# Fitting a nanobody to a DUF4248 protein

The target is a DUF4248 domain-containing protein from Bacteroidaceae, or possibly one domain of it. Its binding site spans helices and loops, mixing aromatic, aliphatic and charged side chains.

Target sequence: MNLNERSCVAEETGEFRLRIYHKSELARMYFPQSRQKTASQNLSRWIQGCPELWEGLRRMGYEKTRKYYLKPEVELIVKCLGEP

Starting nanobody (VHH): QLQLVETGGGLVKPGGSLRLSCVVSGFSVYRAFMAWVRQAPGKELEWVSSIQARYGKIYYEDSVKGRFTISTDNAKNTLYLQMSSLKPEDTAVYYCARGLPGTVEYAYWGQGTQVTVSS

This is the structural model for those sequences.
Amino acid sequence: MNLNERSCVAEETGEFRLRIYHKSELARMYFPQSRQKTASQNLSRWIQGCPELWEGLRRMGYEKTRKYYLKPEVELIVKCLGEP
Amino acid sequence: QLQLVETGGGLVKPGGSLRLSCVVSGFSVYRAFMAWVRQAPGKELEWVSSIQARYGKIYYEDSVKGRFTISTDNAKNTLYLQMSSLKPEDTAVYYCARGLPGTVEYAYWGQGTQVTVSS
């Protein structure tokens, strides 16, 4: 795993980490070749298209207006959708 | 660099077999939700099969059930599609993709490999 992340040209290979994510960050991880707006729309559609995932997030108190997915929400997302 | 490279296509007679491979770099085939999709000339992209290897979940389109087998080799970070009893209707460019079961939305895919099933 490379230790330098921003200022050097470095190849990155690493495992997905379970943590809090900005929704925009996670969306870009799932859809890295899409513009930000499209990535966010697609991730929202994937989440809502999986009833187990959607219902699970709502039970955890998820709201569409939040800017983040919390760690347990991210865990459920990756269980249902696979890691990005 | 994220990359998916499909190989193994070719020309085969009806009833024949081929094995497609997709070598992946930049993410884990084992932990992702992976799919094979295809596009015949002049037709829409069509979902073929998906696998979530970590949880042992495997899905097939009705028309390929019993003929096609999706699998992974985690050590090589590679996705496979074993195709048997091939029909002319299976002629298409086959793509390895990151997707979901029962959906035609895909995050990304490779350049594809041509499969031609002809007399």
């Amino acid at each position: 795993m490379n230790l330098n992340e921003r200022s050097c040209v470095a190849e990155e290979t690493g495992e997905f980490r379970l943590r809090i994510y900005h929704k925009s960050e996670l969306a870009r991880m799932y859809f890295p070749q899409s513009r930000q707006k499209t990535a966010s729309q697609n991730l929202s559609r994937w989440i809502q298209g999986c009833p187990e995932l959607w219902e699970g997030l709502r039970r955890m108190g998820y709201e569409k207006t939040r800017k983040y997915y919390l760690k347990p929400e991210v865990e459920l997302i990756v269980k249902c959708l696979g890691e990005p | 660099q994220l990359q998916l490279v499909e190989t193994g296509g070719g020309l085969v007679k009806p009833g024949g077999s081929l094995r497609l491979s997709c070598v992946v770099s930049g993410f884990s085939v084992y932990r992702a939700f992976m799919a094979w999709v295809r596009q015949a000339p002049g037709k829409e992209l069509e979902w073929v099969s998906s696998i979530q290897a970590r949880y042992g979940k495997i899905y097939y389109e009705d028309s390929v059930k019993g003929r096609f087998t999706i699998s992974t080799d985690n050590a090589k970070n590679t996705l496979y599609l074993q195709m048997s009893s091939l029909k002319p209707e299976d002629t298409a460019v086959y793509y390895c993709a990151r997707g979901l079961p029962g959906t035609v939305e895909y995050a990304y895919w490779g350049q594809g490999t041509q499969v031609t099933v002809s007399s």

Every structure and change in binding described here is a computed prediction, not an experimental observation. Residues are numbered sequentially along each chain. Each variant is made from the incumbent, the best design so far.

## F33R/Y106F

Q: The starting nanobody has no reliable placement on the target. With F33R/Y106F, in CDR1 and CDR3, is binding tightened or loosened?

A: Loosened, by the look of the prediction. Placement stays uncertain, so no contacts explain the loss.

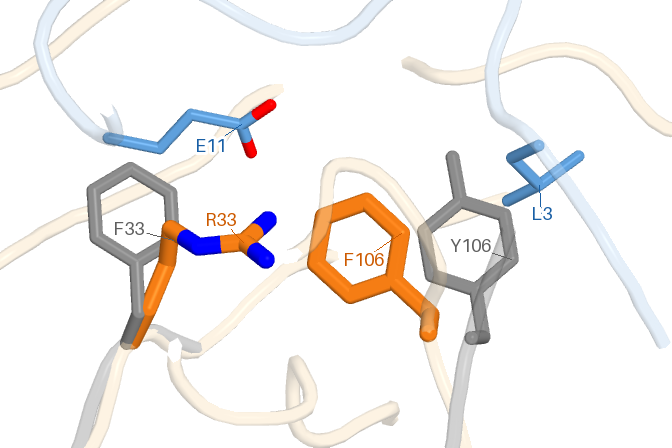
F33R/Y106F is shown with the old binder laid onto the new pose, old side chains gray, new ones orange, and target L3 and E11 blue. Here and below, any dashes link polar atoms that lie close in one sampled model; only those that persist from model to model count as bonds in the text.

## R31G/R54Y

Q: R31G/R54Y removes positive charges from CDR1 and CDR2, neither with a known partner. Does it render the binder less effective?

A: Yes, less effective, as modelled. There is still no dependable pose, and neither swap can be blamed alone.

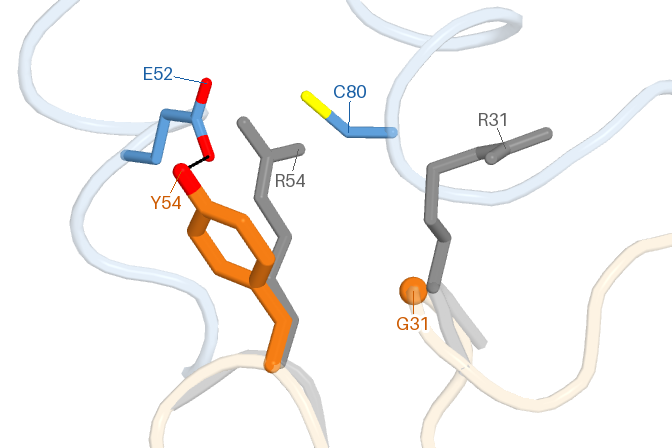
R31G/R54Y appears with target E52 and C80, the old binder overlaid on the new pose.

## G99V

Q: G99V puts a branched side chain on a CDR3 glycine whose contacts are unknown. Is this variant a stronger binder than the incumbent?

A: No, it is predicted to be weaker, and its position remains unresolved. Valine may restrict a loop shape that glycine allows.

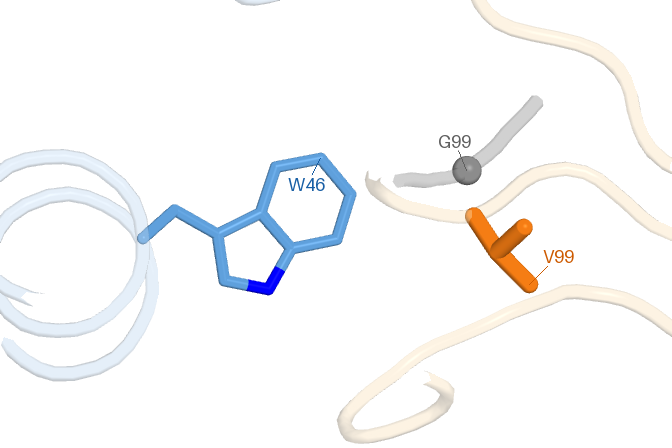
G99V is drawn with target W46.

## Y106M

Q: Y106M trades a CDR3 ring with no established contacts for a flexible chain. Is binding tightened or loosened?

A: Tightened, the prediction suggests, and this becomes the incumbent. The nanobody now takes a definite position, though M106 only grazes target W46. So little contact hints at an indirect benefit, perhaps letting CDR3 settle.

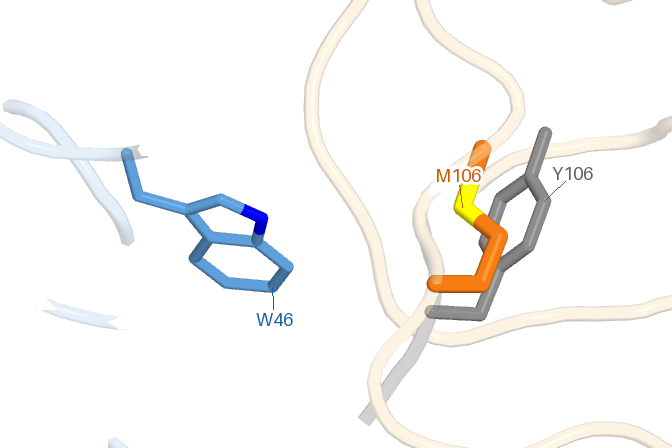
Y106M is shown with target W46.

## R98L

Q: In CDR3, R98 rests on target Y30 and hydrogen-bonds to the backbone of target L81, G82 and E83. Does R98L render the binder less effective?

A: Yes, far less effective in the model, with no trustworthy pose left. Leucine's side chain cannot donate those hydrogen bonds, which probably anchor the loop.

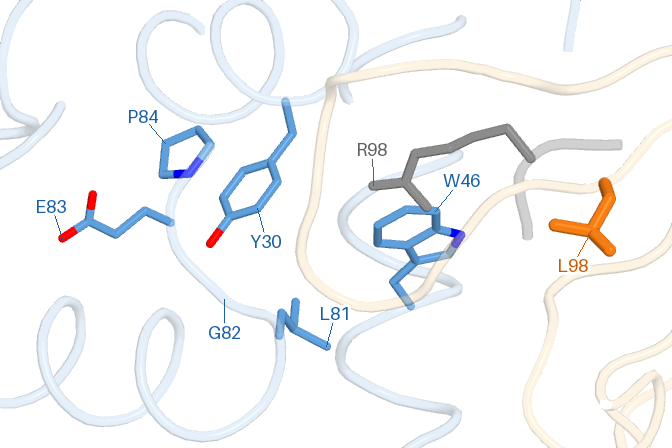
R98L appears with target Y30, W46 and L81 through P84.

## E105R

Q: E105 in CDR3 lies against target R45 and forms a salt bridge with it. Is the E105R variant a stronger binder than the incumbent?

A: No, it is predicted to be about equivalent, and is not kept. R105 still leans on target R45 despite their like charges, and makes a backbone hydrogen bond to target W46. The salt bridge seems dispensable.

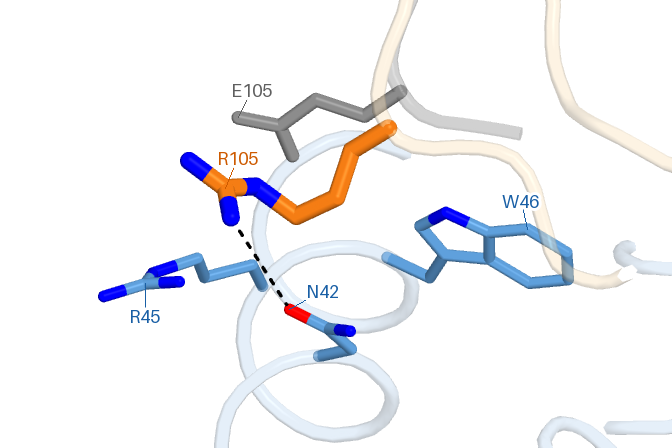
E105R is drawn with target N42, R45 and W46.

## R98P

Q: Binder R98 holds target Y30 and the backbone of target L81 through E83. With R98P, is binding tightened or loosened?

A: Greatly loosened, by the computation, and the placement becomes uncertain. Like leucine, proline lacks arginine's hydrogen-bond donors, the likely common cause.

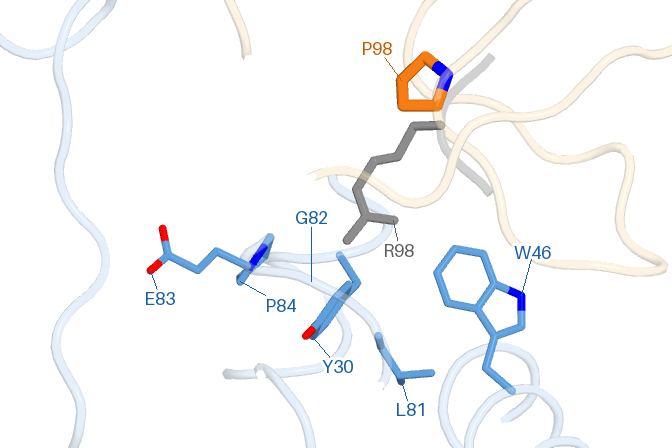
R98P is shown with target Y30, W46 and L81 through P84.

## A32Y

Q: A32 in CDR1 just brushes target G82 and E83. Does A32Y render the binder less effective?

A: Yes, predicted binding falls sharply, and no clear pose emerges. There may be too little room here for a ring.

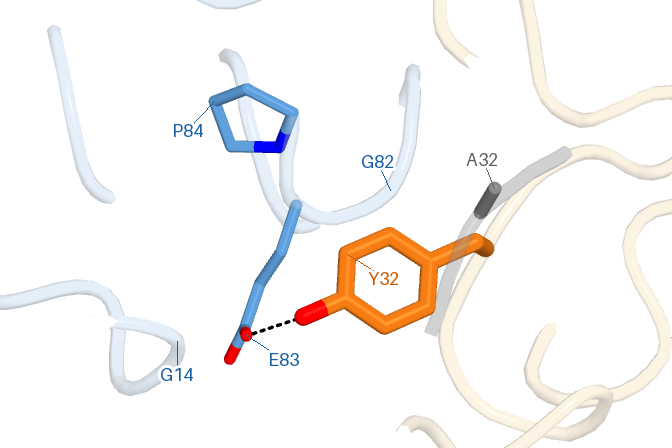
A32Y appears with target G14, G82, E83 and P84.

## L100P/Y108F

Q: In CDR3, L100 sits against target W46 and L81, and Y108 against target P32. Is the L100P/Y108F variant a stronger binder than the incumbent?

A: Yes, stronger as computed, and both swaps carry forward. P100 keeps leucine's partners, F108 reaches target Q33 as well as P32, and binder F33 gains contact with target C80. Proline may stiffen the loop, and losing the hydroxyl may seat the ring better, but their contributions cannot be separated.

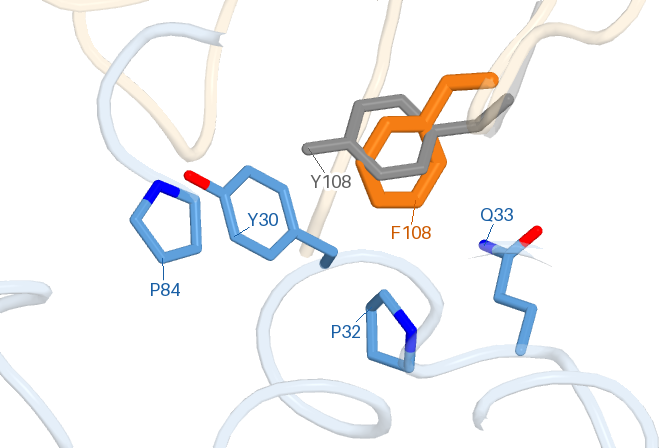
Y108F is drawn with target Y30, P32, Q33 and P84.

## F33N

Q: F33 in CDR1 presses against target C80 and L81. With F33N, is binding tightened or loosened?

A: Much loosened, according to the model. N33 still meets target L81 and hydrogen-bonds to the backbone of target C80, but that apparently cannot replace the ring's hydrophobic contact.

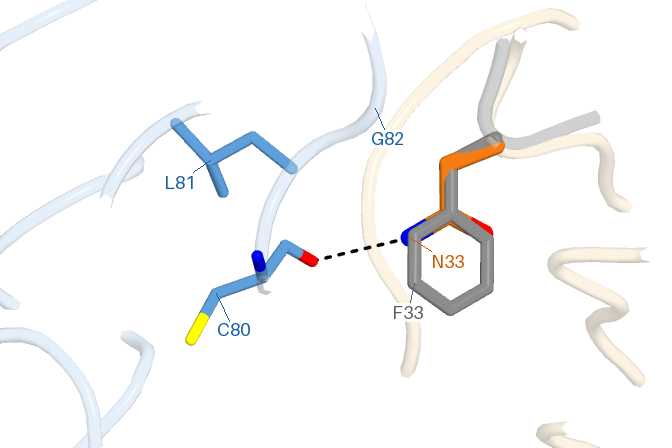
F33N is shown with target C80, L81 and G82.

## A107F

Q: A107 in CDR3 nestles against target F31 and W46. Does A107F render the binder less effective?

A: Yes, it is expected to be far less effective, and it has no settled placement. A methyl group probably fits beside these target rings where another ring cannot.

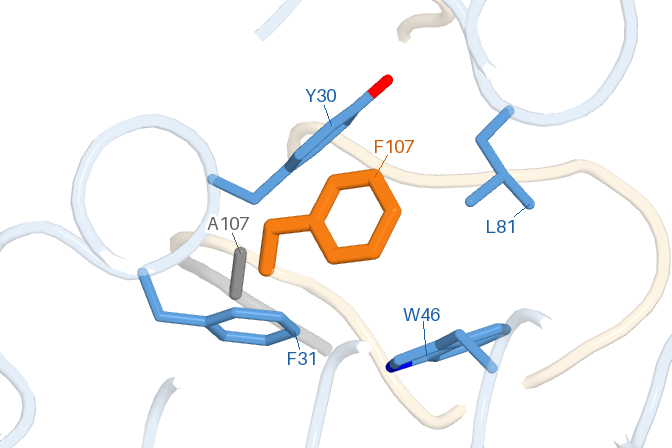
A107F appears with target Y30, F31, W46 and L81.

## A32N

Q: Binder A32 lightly touches target G82 and E83. Is the polar A32N variant a stronger binder than the incumbent?

A: No, it is predicted to be far weaker, with no reliable pose. Asparagine and tyrosine are both larger than alanine, which suggests a size limit.

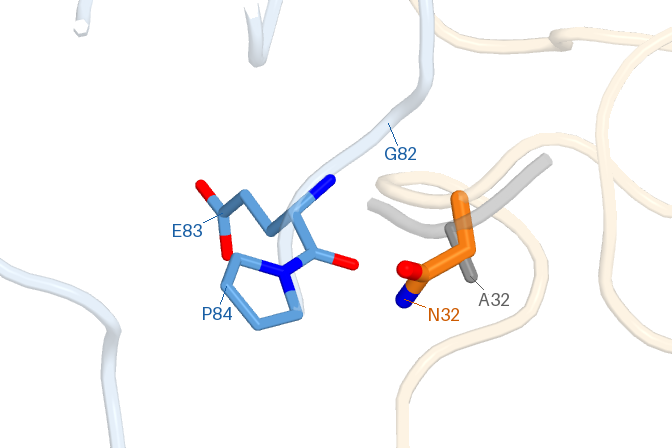
A32N is drawn with target G82, E83 and P84.

## F33W

Q: F33W enlarges the binder ring that rests on target C80 and L81. Is binding tightened or loosened?

A: Loosened a great deal in the prediction, which no longer places the binder clearly. Together with F33N, this suggests the spot needs a hydrophobic group of about phenylalanine's size.

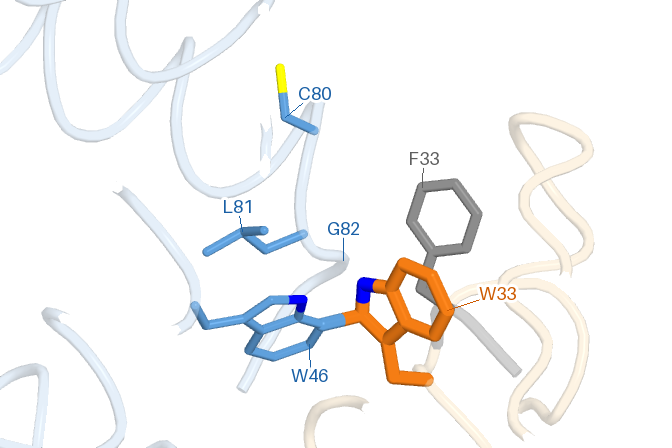
F33W is shown with target W46, C80, L81 and G82.

## P100Y

Q: Binder P100 lies against target W46 and L81. Does P100Y render the binder less effective?

A: Yes, far less effective, as computed. Y100 keeps both partners and adds target C50, but binder A107 loses target W46. The ring, bulkier than leucine or proline, may wedge the loop away.

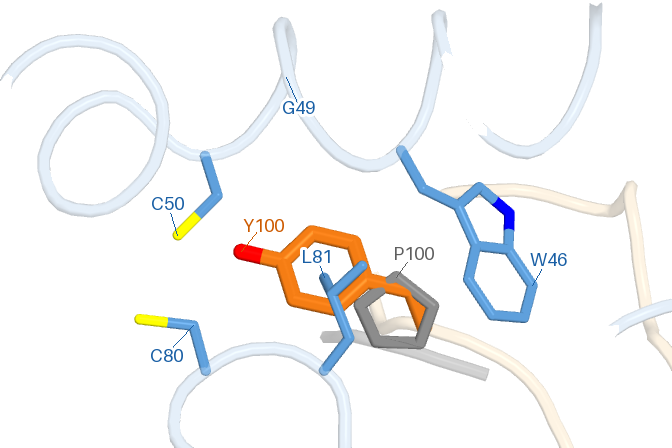
P100Y appears with target W46, G49, C50, C80 and L81.

## K57T

Q: K57 in CDR2 only skims target K79. Is the K57T variant a stronger binder than the incumbent?

A: No, roughly equivalent in the model, so lysine stays. T57 makes no lasting target contact, and there was apparently little to lose.

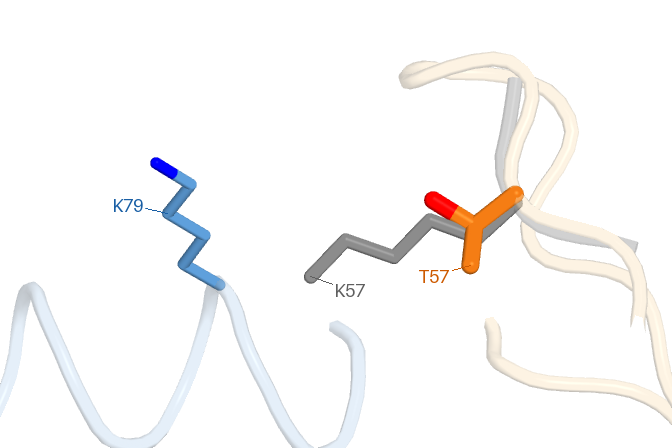
K57T is drawn with target K79.

## E105M

Q: Binder E105 now has a salt bridge to target R45 and a backbone hydrogen bond to target W46. With E105M, is binding tightened or loosened?

A: Tightened, by the look of the model, giving a new incumbent. M105 keeps the backbone bond and lies along target N42, R45 and W46. Since glutamate and arginine fare alike, nonpolar packing probably matters more here than charge.

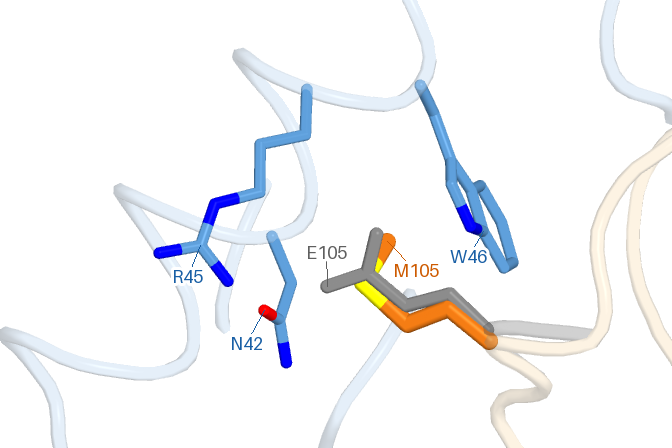
E105M is shown with target N42, R45 and W46.

## G99V

Q: With CDR3 changed around it, binder G99 makes glancing contact with target W46. Does G99V render this binder less effective?

A: Yes, far less effective by prediction, and the pose becomes doubtful. Valine hurts in both backgrounds, suggesting a need for glycine's small size or backbone freedom.

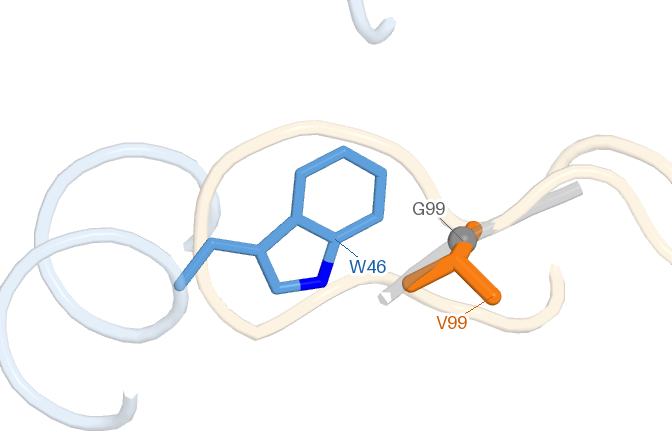
G99V appears with target W46, the variant overlaid on the earlier design's pose.

## Q52L

Q: Q52 in CDR2 hydrogen-bonds to the backbone of target K79. Is the Q52L variant a stronger binder than the incumbent?

A: Yes, it is predicted to be stronger, and it takes over. L52 settles on target G82, while binder K57 picks up a hydrogen bond to the target K79 backbone. The gain may come from adding packing while a neighbor supplies the polar contact.

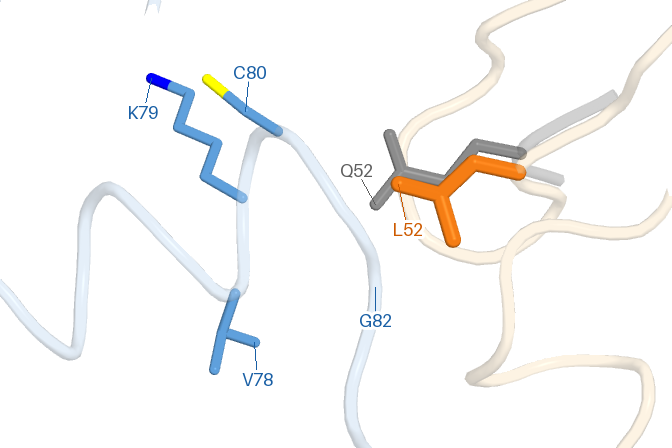
Q52L is drawn with target V78, K79, C80 and G82.

## G99I/M105T

Q: Binder G99 grazes target W46, while binder M105 covers target N42, R45 and W46, with a backbone hydrogen bond to the last. With G99I/M105T, is binding tightened or loosened?

A: Greatly loosened, as modelled, with no credible pose. The G99V results make isoleucine suspect, but the shorter threonine may also sacrifice packing.

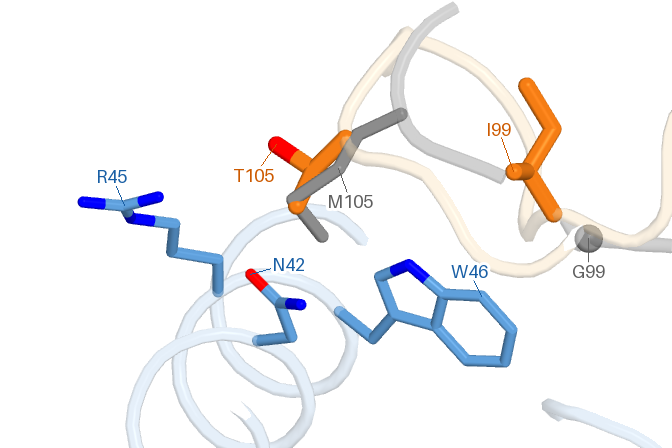
G99I/M105T is shown with target N42, R45 and W46.

## What this target wants from a binder

The best design carries Q52L/L100P/E105M/Y106M/Y108F. It is predicted to bind far better than the start, through a confidently modelled interface.

Final sequence: QLQLVETGGGLVKPGGSLRLSCVVSGFSVYRAFMAWVRQAPGKELEWVSSILARYGKIYYEDSVKGRFTISTDNAKNTLYLQMSSLKPEDTAVYYCARGPPGTVMMAFWGQGTQVTVSS

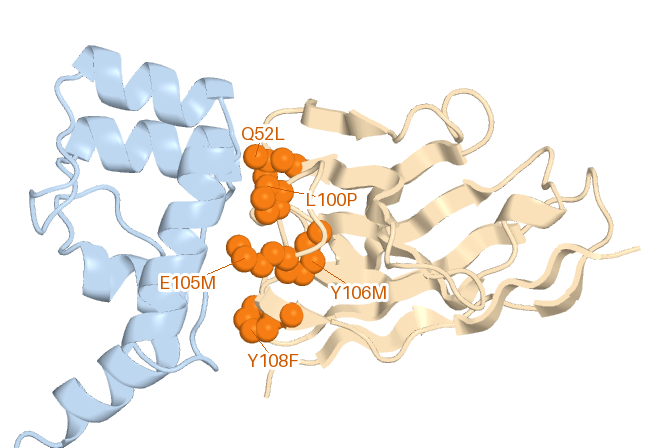
The whole final complex shows the target in pale blue and the binder in pale orange, with side chains that differ from the start as orange spheres.

The predictions favor a snug, largely nonpolar CDR3 around target W46: compact P100, flexible M105 and small A107. They also prefer methionine to tyrosine at binder position 106. Binder F108, tested only together with P100, covers target P32 and Q33.

Along the target's C-terminal stretch, they favor phenylalanine at binder position 33 against target C80 and L81, leucine at 52 against target G82, and arginine at 98, which in the final design hydrogen-bonds to the backbone of target E83 and P84. Binder R31 and R54 form salt bridges with target E83, and binder Y55 and K57 meet target K79, though the individual worth of these final contacts is untested.

The predictions argue against enlarging binder A32, G99 or A107, putting tyrosine at 100, replacing R98, or making position 33 polar or bulkier. Close fit appears to count for more than sheer side-chain size.